An asparagine in a loop of the target, a Bacillus SpaA-like prealbumin fold domain-containing protein, lay where all three heavy-chain binding loops of the starting antibody Fv converged. The structures and binding effects described here were all predicted by computation, and none was measured.

The target sequence was: MINDLKTGAVQLTKLGEKDDVLEGAEFKLVDANGKEIKTGLVTDQNGKIIVNDLKPGTYQFVETKAPFGHELDETPVTFAIPFNPEKLVSV

The starting Fv was: VH: EVQLQQSGAELVKPGASVKLSCTASGFTITDYVIHWVKQRPEQGLEWIGRIDPKNGETRYDPKFQGKATITADTSSNSAYLQVSSLTSEDTAVYYCARVIDHDDDEDYWGQGTSVTVSS VL: DIQMTQTTSSLSASLGDRVTISCRASQDILIALNWYQQKPDGTVKLLIYYAKILQSGVPSRFSGSGSGTDYSLTISNLEQEDVATYFCQQELSLTHTFGGGTKLEIK

The predicted pose of the binder on its target:
Amino acid sequence: MINDLKTGAVQLTKLGEKDDVLEGAEFKLVDANGKEIKTGLVTDQNGKIIVNDLKPGTYQFVETKAPFGHELDETPVTFAIPFNPEKLVSV
Amino acid sequence: EVQLQQSGAELVKPGASVKLSCTASGFTITDYVIHWVKQRPEQGLEWIGRIDPKNGETRYDPKFQGKATITADTSSNSAYLQVSSLTSEDTAVYYCARVIDHDDDEDYWGQGTSVTVSS
Amino acid sequence: DIQMTQTTSSLSASLGDRVTISCRASQDILIALNWYQQKPDGTVKLLIYYAKILQSGVPSRFSGSGSGTDYSLTISNLEQEDVATYFCQQELSLTHTFGGGTKLEIK
């Protein structure tokens, strides 16, 4: 018997001005109210962060530490996890 | 049971400030974001802003930047809304609310506080 | 800012009717739309969240639909207790906004 709410996942990719991937950027993930869900998320050598097990709703990534040699950009990156998610959301 | 109890009605003069309170019972305020909403007579709801009492972080609608200040006091389990430089446009009912979030699908509103700005 | 528009400010209907209240966003708000009910005494309650999910304790005659920029609240089999003002509200951005409201009356 399956009665649990389905969850989704998101992938963030951090790119520089020349579309190069940026490792070492640190982010937090917040919900629609700005409540922290996860902190200390760091882009890997491919410039990526993956977060799993997100309930349907809207979320935002906010950079909390810039990658080496770059300025901090705190502009929120907004995404949604749809009801009955079937694929990875990419931002 | 879960409640948000708001302070009593205010009659204030133009140019003054007023500070409204919203006290939580049945839950710990640091576990939730608290929102404030304005409703002028015979008008709709306007989102003012919100505070996360755990860390004090706030966000405001741009039209309330510099007009409204939201604070929280964890020791009294309360949030506050201060409205400054009062004009007739500030005459309204002000609500506090704990709304749904990623952990919790429950929604609770205070009873509202009436503020009347009169000369 | 995301603007929310409810073009119908008031609506009059008979008991048992099916009514639909519309809400339009100035941009795609994905699934980030809520419907609130405000009773004449000022009491505010959430009816629908994420566009279509019924809040616990809300009668099944209420339903939500829509996507992108266009959303609707439908009340089937209208009852006297449904006299209220209905607001849509977006939570896509961290700066939330409400529609202007639609006042529902029974004639």

Antibody residues are marked HC (heavy chain) or LC (light chain) and numbered sequentially along each chain; unmarked residues belong to the target. Each trial modified the incumbent, the best design up to that point.

Trial 1 combined HC p.Asp52Trp, where the aspartate grazed Lys35, with LC p.Ile53Gly, where the isoleucine rested on Phe83. The variant was predicted to be about as effective a binder as the incumbent. The tryptophan lay against Lys35 and Glu36, while LC Tyr49 met Phe83, perhaps compensating for the deleted side chain.

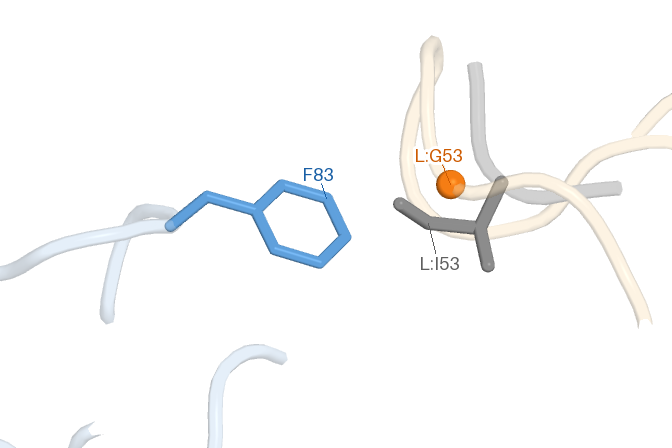
LC p.Ile53Gly beside Phe83, with the old side chain gray, the new residue orange and the target's residues blue. The close-ups each come from a single predicted structure, whose polar contacts are dashed; the description keeps to bonds found in a majority of the models.

Trial 2 made HC p.Asp31Gln and p.Asp101Tyr, at residues holding Lys35 by a backbone hydrogen bond and a salt bridge respectively, with LC p.Ile31Val near Phe83 and LC p.Leu94Ser at Gln60. In silico, affinity declined steeply. No reliable pose emerged, so loss of the salt bridge was only a possible cause.

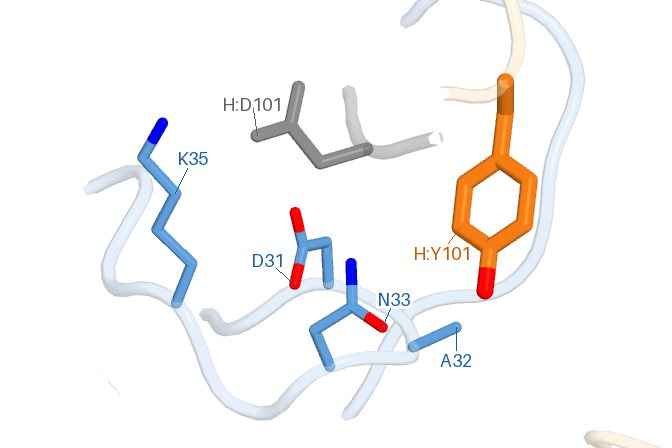
HC p.Asp101Tyr, overlaid on the incumbent's pose, with Asp31, Asn33 and Lys35.

Trial 3 introduced HC p.His35Leu at a hydrogen bond to Asn33, HC p.Asp101Leu and p.Asp103Glu at salt bridges to Lys35, and LC p.Leu30Phe against Ala80. Predicted binding strength seemed far lower than the incumbent's. The complex could not be modelled confidently, although leucine can supply neither polar interaction.

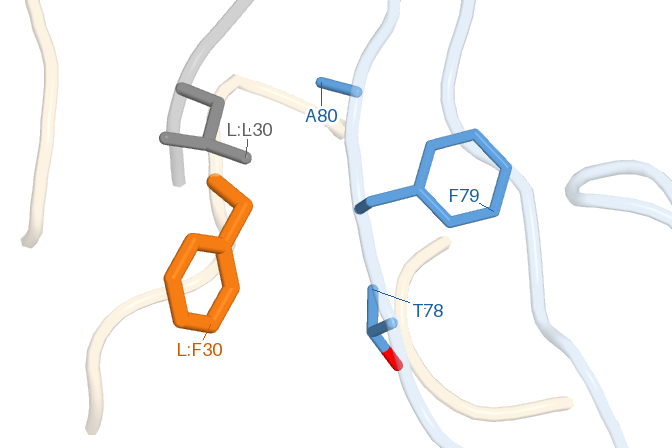
LC p.Leu30Phe with Thr78, Phe79 and Ala80.

Trial 4 joined HC p.Val33Ile, against Asn33, to LC p.Ile53Trp at Phe83, LC p.Ser93Thr near Ala32 and Gln60, and LC p.Leu94Tyr at Gln60. Together they greatly weakened computed binding. Every replacement added bulk, suggesting crowding, but no dependable structure was available to confirm it.

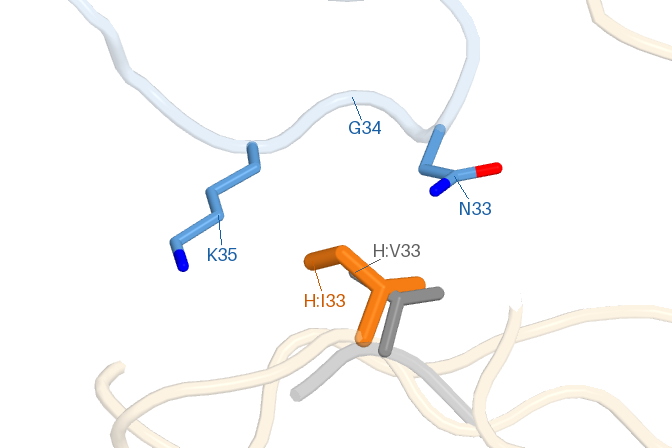
HC p.Val33Ile with Asn33, Gly34 and Lys35.

Trial 5 comprised HC p.Asp31Phe at the backbone bond to Lys35, LC p.Ile31Val and p.Ile53Leu around Phe83, and LC p.Tyr50Arg over Pro56 and Gly57. The variant was modelled as an equally effective binder. The backbone bond, which needs no particular side chain, survived. Leucine still covered Phe83, arginine hydrogen-bonded to Thr58, and HC Asn55 bonded to Glu36, apparently an even exchange.

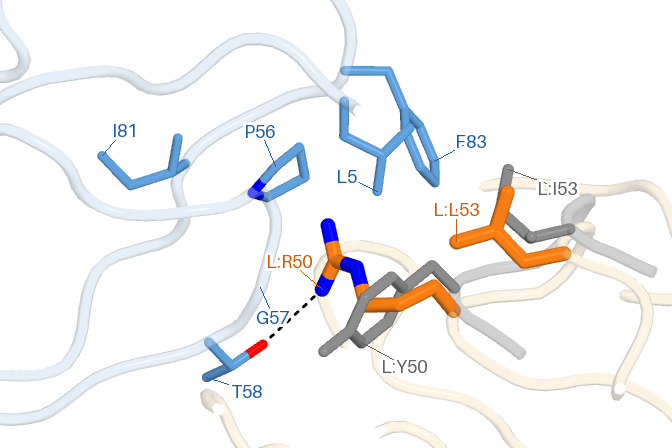
LC p.Tyr50Arg and p.Ile53Leu with Pro56, Gly57, Thr58 and Phe83.

Trial 6 paired HC p.Val99Pro, at the fringe of Asn33, with LC p.Leu92Phe, where leucine touched Thr58 and Thr78 and its backbone bonded to Gln60. In silico, affinity improved, and this variant became the incumbent. The phenylalanine kept the Gln60 bond and added a backbone bond to Thr78, and LC Leu30 reached Phe79, although HC Asp103 lost its bridge to Lys35. A better fit on the strand or a proline-stiffened loop could have been responsible.

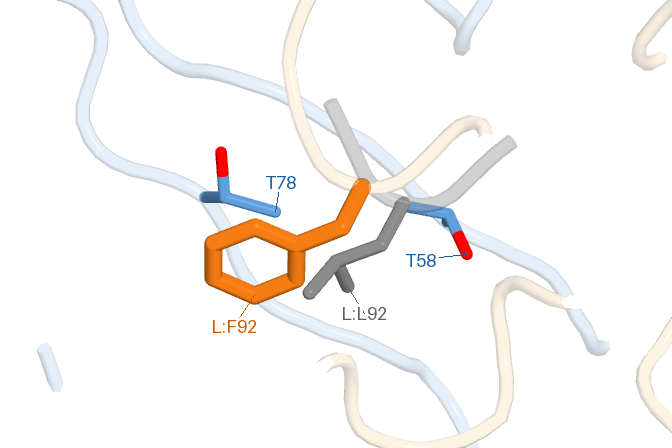
LC p.Leu92Phe with Thr58 and Thr78.

Trial 7 tested LC p.Lys52Arg and p.Glu91Asp, at contacts with Phe83 and Ala32 respectively. Predicted binding strength seemed level with the incumbent's. Aspartate still met Ala32, while arginine left Phe83, a loss possibly offset by a new bond from LC Tyr50 to the Ile81 backbone.

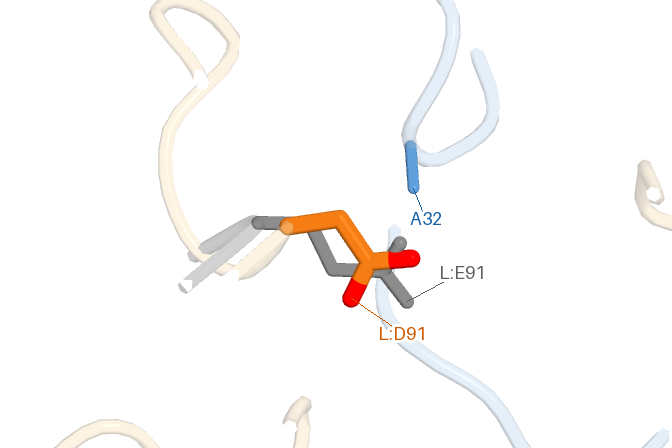
LC p.Glu91Asp beside Ala32.

Trial 8 combined LC p.Ala32Gly, against Thr58, with HC p.His102Asp, where histidine hydrogen-bonded to Asp31 and lay against Lys35 and Ile37. The pair weakened modelled binding. The new aspartate and HC Asp103 both bridged to Lys35, but the former sat close to Asp31, and glycine scarcely reached Thr58. Charge repulsion and lost packing probably outweighed the gains.

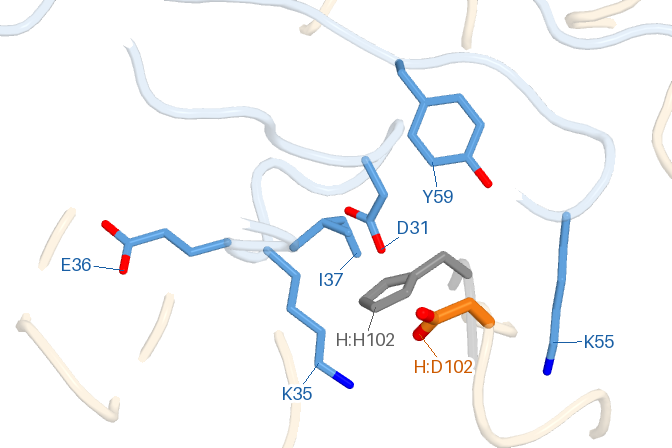
HC p.His102Asp with Asp31, Lys35, Ile37 and Lys55.

Trial 9 made HC p.Val33Gly against Asn33 and Lys35, HC p.Asp101Gln at a Lys35 salt bridge, LC p.Ile53Trp at Phe83, and LC p.Leu94Tyr against Gln60 and Pro76. The variant was predicted to be a much weaker binder. Its placement was too uncertain for contacts to explain why.

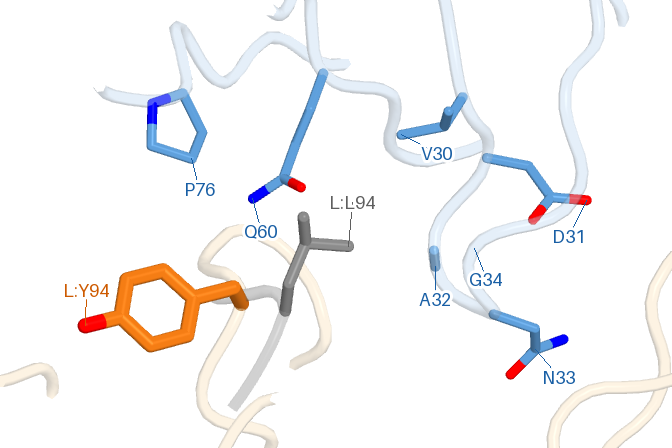
LC p.Leu94Tyr with Ala32, Asn33, Gln60 and Pro76.

Trial 10 paired HC p.Asp101Thr, where aspartate bridged to Lys35 despite lying near Asp31, with LC p.Lys52Tyr at Phe83. In silico, affinity declined. Threonine touched Lys35 without pairing its charge, tyrosine left the target, and HC His102 lost its packing against Asp31. Since trial 7 had tolerated losing the same Phe83 contact, the missing salt bridge was the likelier cause.

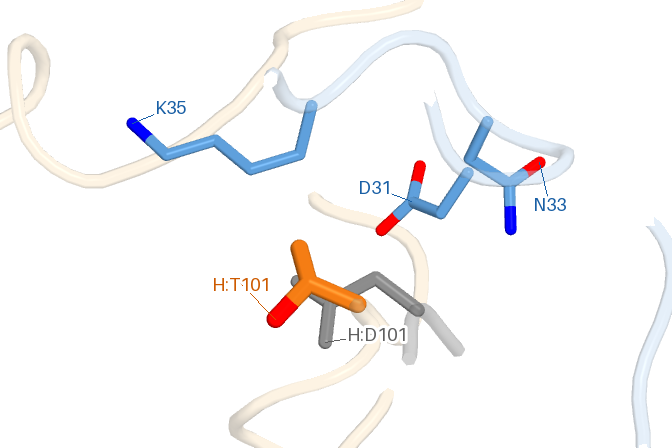
HC p.Asp101Thr with Asp31, Asn33 and Lys35.

Trial 11 shortened two acids through HC p.Glu57Asp, at a salt bridge to Lys28, and LC p.Glu91Asp, against Ala32. Computed binding strength seemed level with the incumbent's. The Ala32 contact persisted and the Lys28 bridge vanished, suggesting that this bridge contributed little.

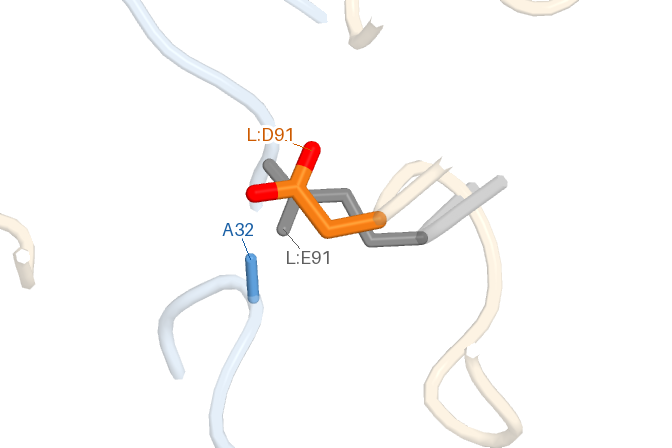
LC p.Glu91Asp and the target's Ala32.

Trial 12 brought together HC p.Ile29Leu, which altered no steady contact, HC p.Ile100Pro at a backbone bond to Asn33, LC p.Ile31Tyr against Ala80 and Phe83, and LC p.Glu91Asp against Ala32. These edits strengthened predicted binding and were all carried forward. Proline and aspartate preserved the earlier contacts, while leucine and tyrosine made no lasting ones. Elsewhere, HC Asp103 regained Lys35, and LC Tyr50 bonded to the backbones of Gly57 and Ile81. The benefit may therefore have come indirectly through loop shape, and no single edit could be credited.

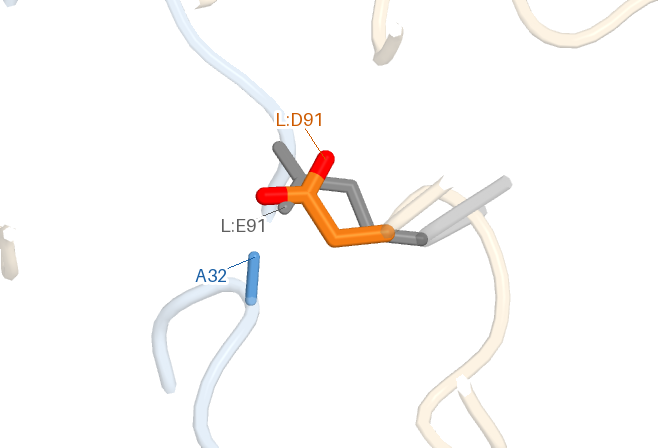
Ala32 of the target with LC p.Glu91Asp.

Trial 13 made HC p.Tyr32Glu and p.Asn55Arg, at glancing contacts with Lys35 and Glu36 respectively, HC p.His102Trp against Asp31 and Ile37, and LC p.Tyr50Trp at the Gly57 and Ile81 bonds. The variant was modelled as a weaker binder. Both new charges formed salt bridges and both tryptophans packed broadly, but the tyrosine's hydrogen bonds disappeared. The added contacts perhaps failed to repay that loss and the cost of stripping water from charged groups.

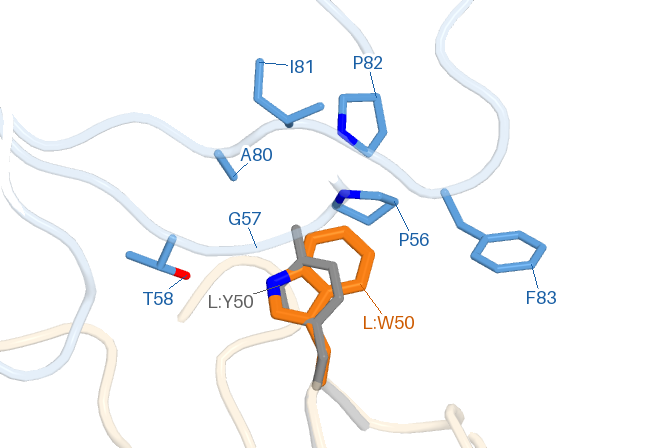
LC p.Tyr50Trp with Pro56, Gly57, Ile81, Pro82 and Phe83.

Trial 14 combined HC p.Asp103Glu at a Lys35 bridge, LC p.Ala32Pro at Thr58, LC p.Tyr50Ile at the Gly57 and Ile81 bonds, and LC p.Leu94His against Gln60 and Pro76. In silico, affinity fell sharply. Proline and isoleucine still packed, but the bridge and the tyrosine's bonds were gone, histidine only skimmed Gln60, and LC Phe92 lost its bond to that residue. These losses probably accumulated.

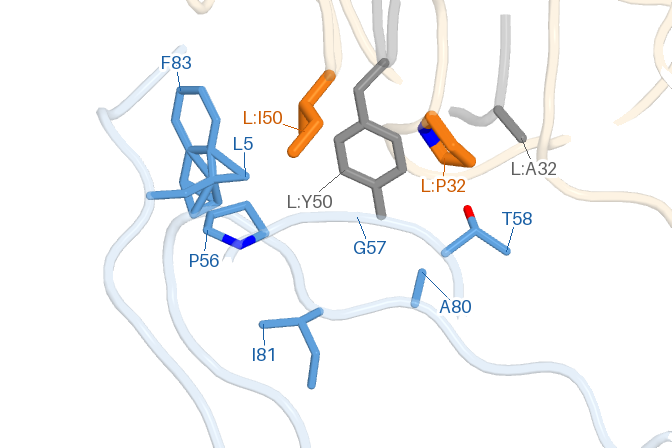
LC p.Tyr50Ile and p.Ala32Pro with Pro56, Gly57, Thr58, Ile81 and Phe83.

Trial 15 tested HC p.Pro99Thr near Asn33, LC p.Leu30Ile at Ala80, LC p.Phe92Leu at Gln60 and Thr78, and LC p.His96Tyr at a bond to the Ala32 backbone. Predicted binding strength seemed lower than the incumbent's. Threonine and tyrosine both gained hydrogen bonds to Asn33, but the Ala80 contact loosened, and the bonds to Gln60 and Gly57 were lost. Undoing both trial 6 edits plausibly cost more than the new bonds returned.

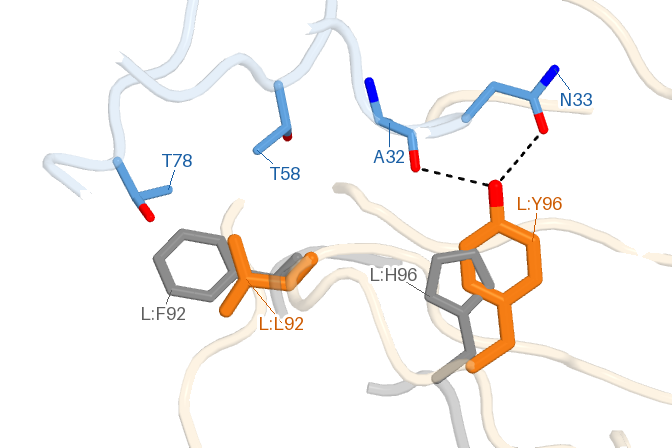
LC p.Phe92Leu and p.His96Tyr with Ala32, Asn33, Thr58 and Thr78.

The best design overall came from trial 12 and carried HC p.Ile29Leu, p.Val99Pro and p.Ile100Pro with LC p.Ile31Tyr, p.Glu91Asp and p.Leu92Phe. It was predicted to bind far better than the starting Fv, with moderate confidence in its modelled interface.

Its sequence was: VH: EVQLQQSGAELVKPGASVKLSCTASGFTLTDYVIHWVKQRPEQGLEWIGRIDPKNGETRYDPKFQGKATITADTSSNSAYLQVSSLTSEDTAVYYCARPPDHDDDEDYWGQGTSVTVSS VL: DIQMTQTTSSLSASLGDRVTISCRASQDILYALNWYQQKPDGTVKLLIYYAKILQSGVPSRFSGSGSGTDYSLTISNLEQEDVATYFCQQDFSLTHTFGGGTKLEIK

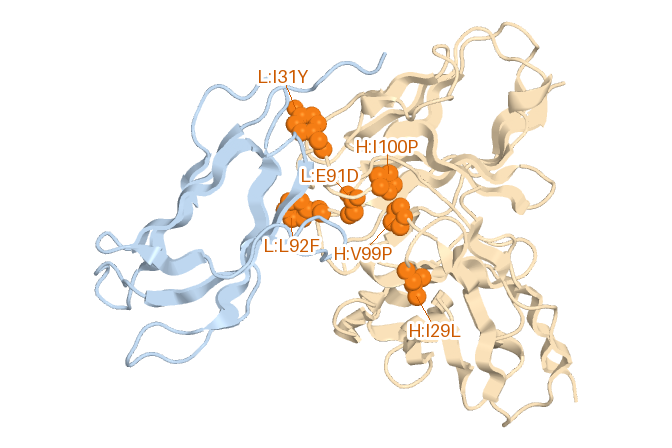
The final complex, with the target pale blue, the binder pale orange and side chains differing from the start as orange spheres.

Taken together, the predictions favored a binder that enclosed the loop from Asp31 to Lys35. This meant valine at HC 33 and histidine at HC 35 against Asn33, aspartate at HC 101 for Lys35 with support from HC Asp103, and histidine at HC 102 beside Asp31. Prolines suited HC 99 and 100. On the neighboring surface, the predictions favored phenylalanine at LC 92 on Thr78, leucine at LC 94 on Gln60, and a hydrogen-bonding side chain such as tyrosine at LC 50. The Lys28 bridge and individual contacts with Phe83 appeared more dispensable. The changes to avoid were neutralizing HC 101, placing an acid at HC 102, and replacing HC Val33 or LC Leu94, although each of these preferences was inferred from edits made in combination.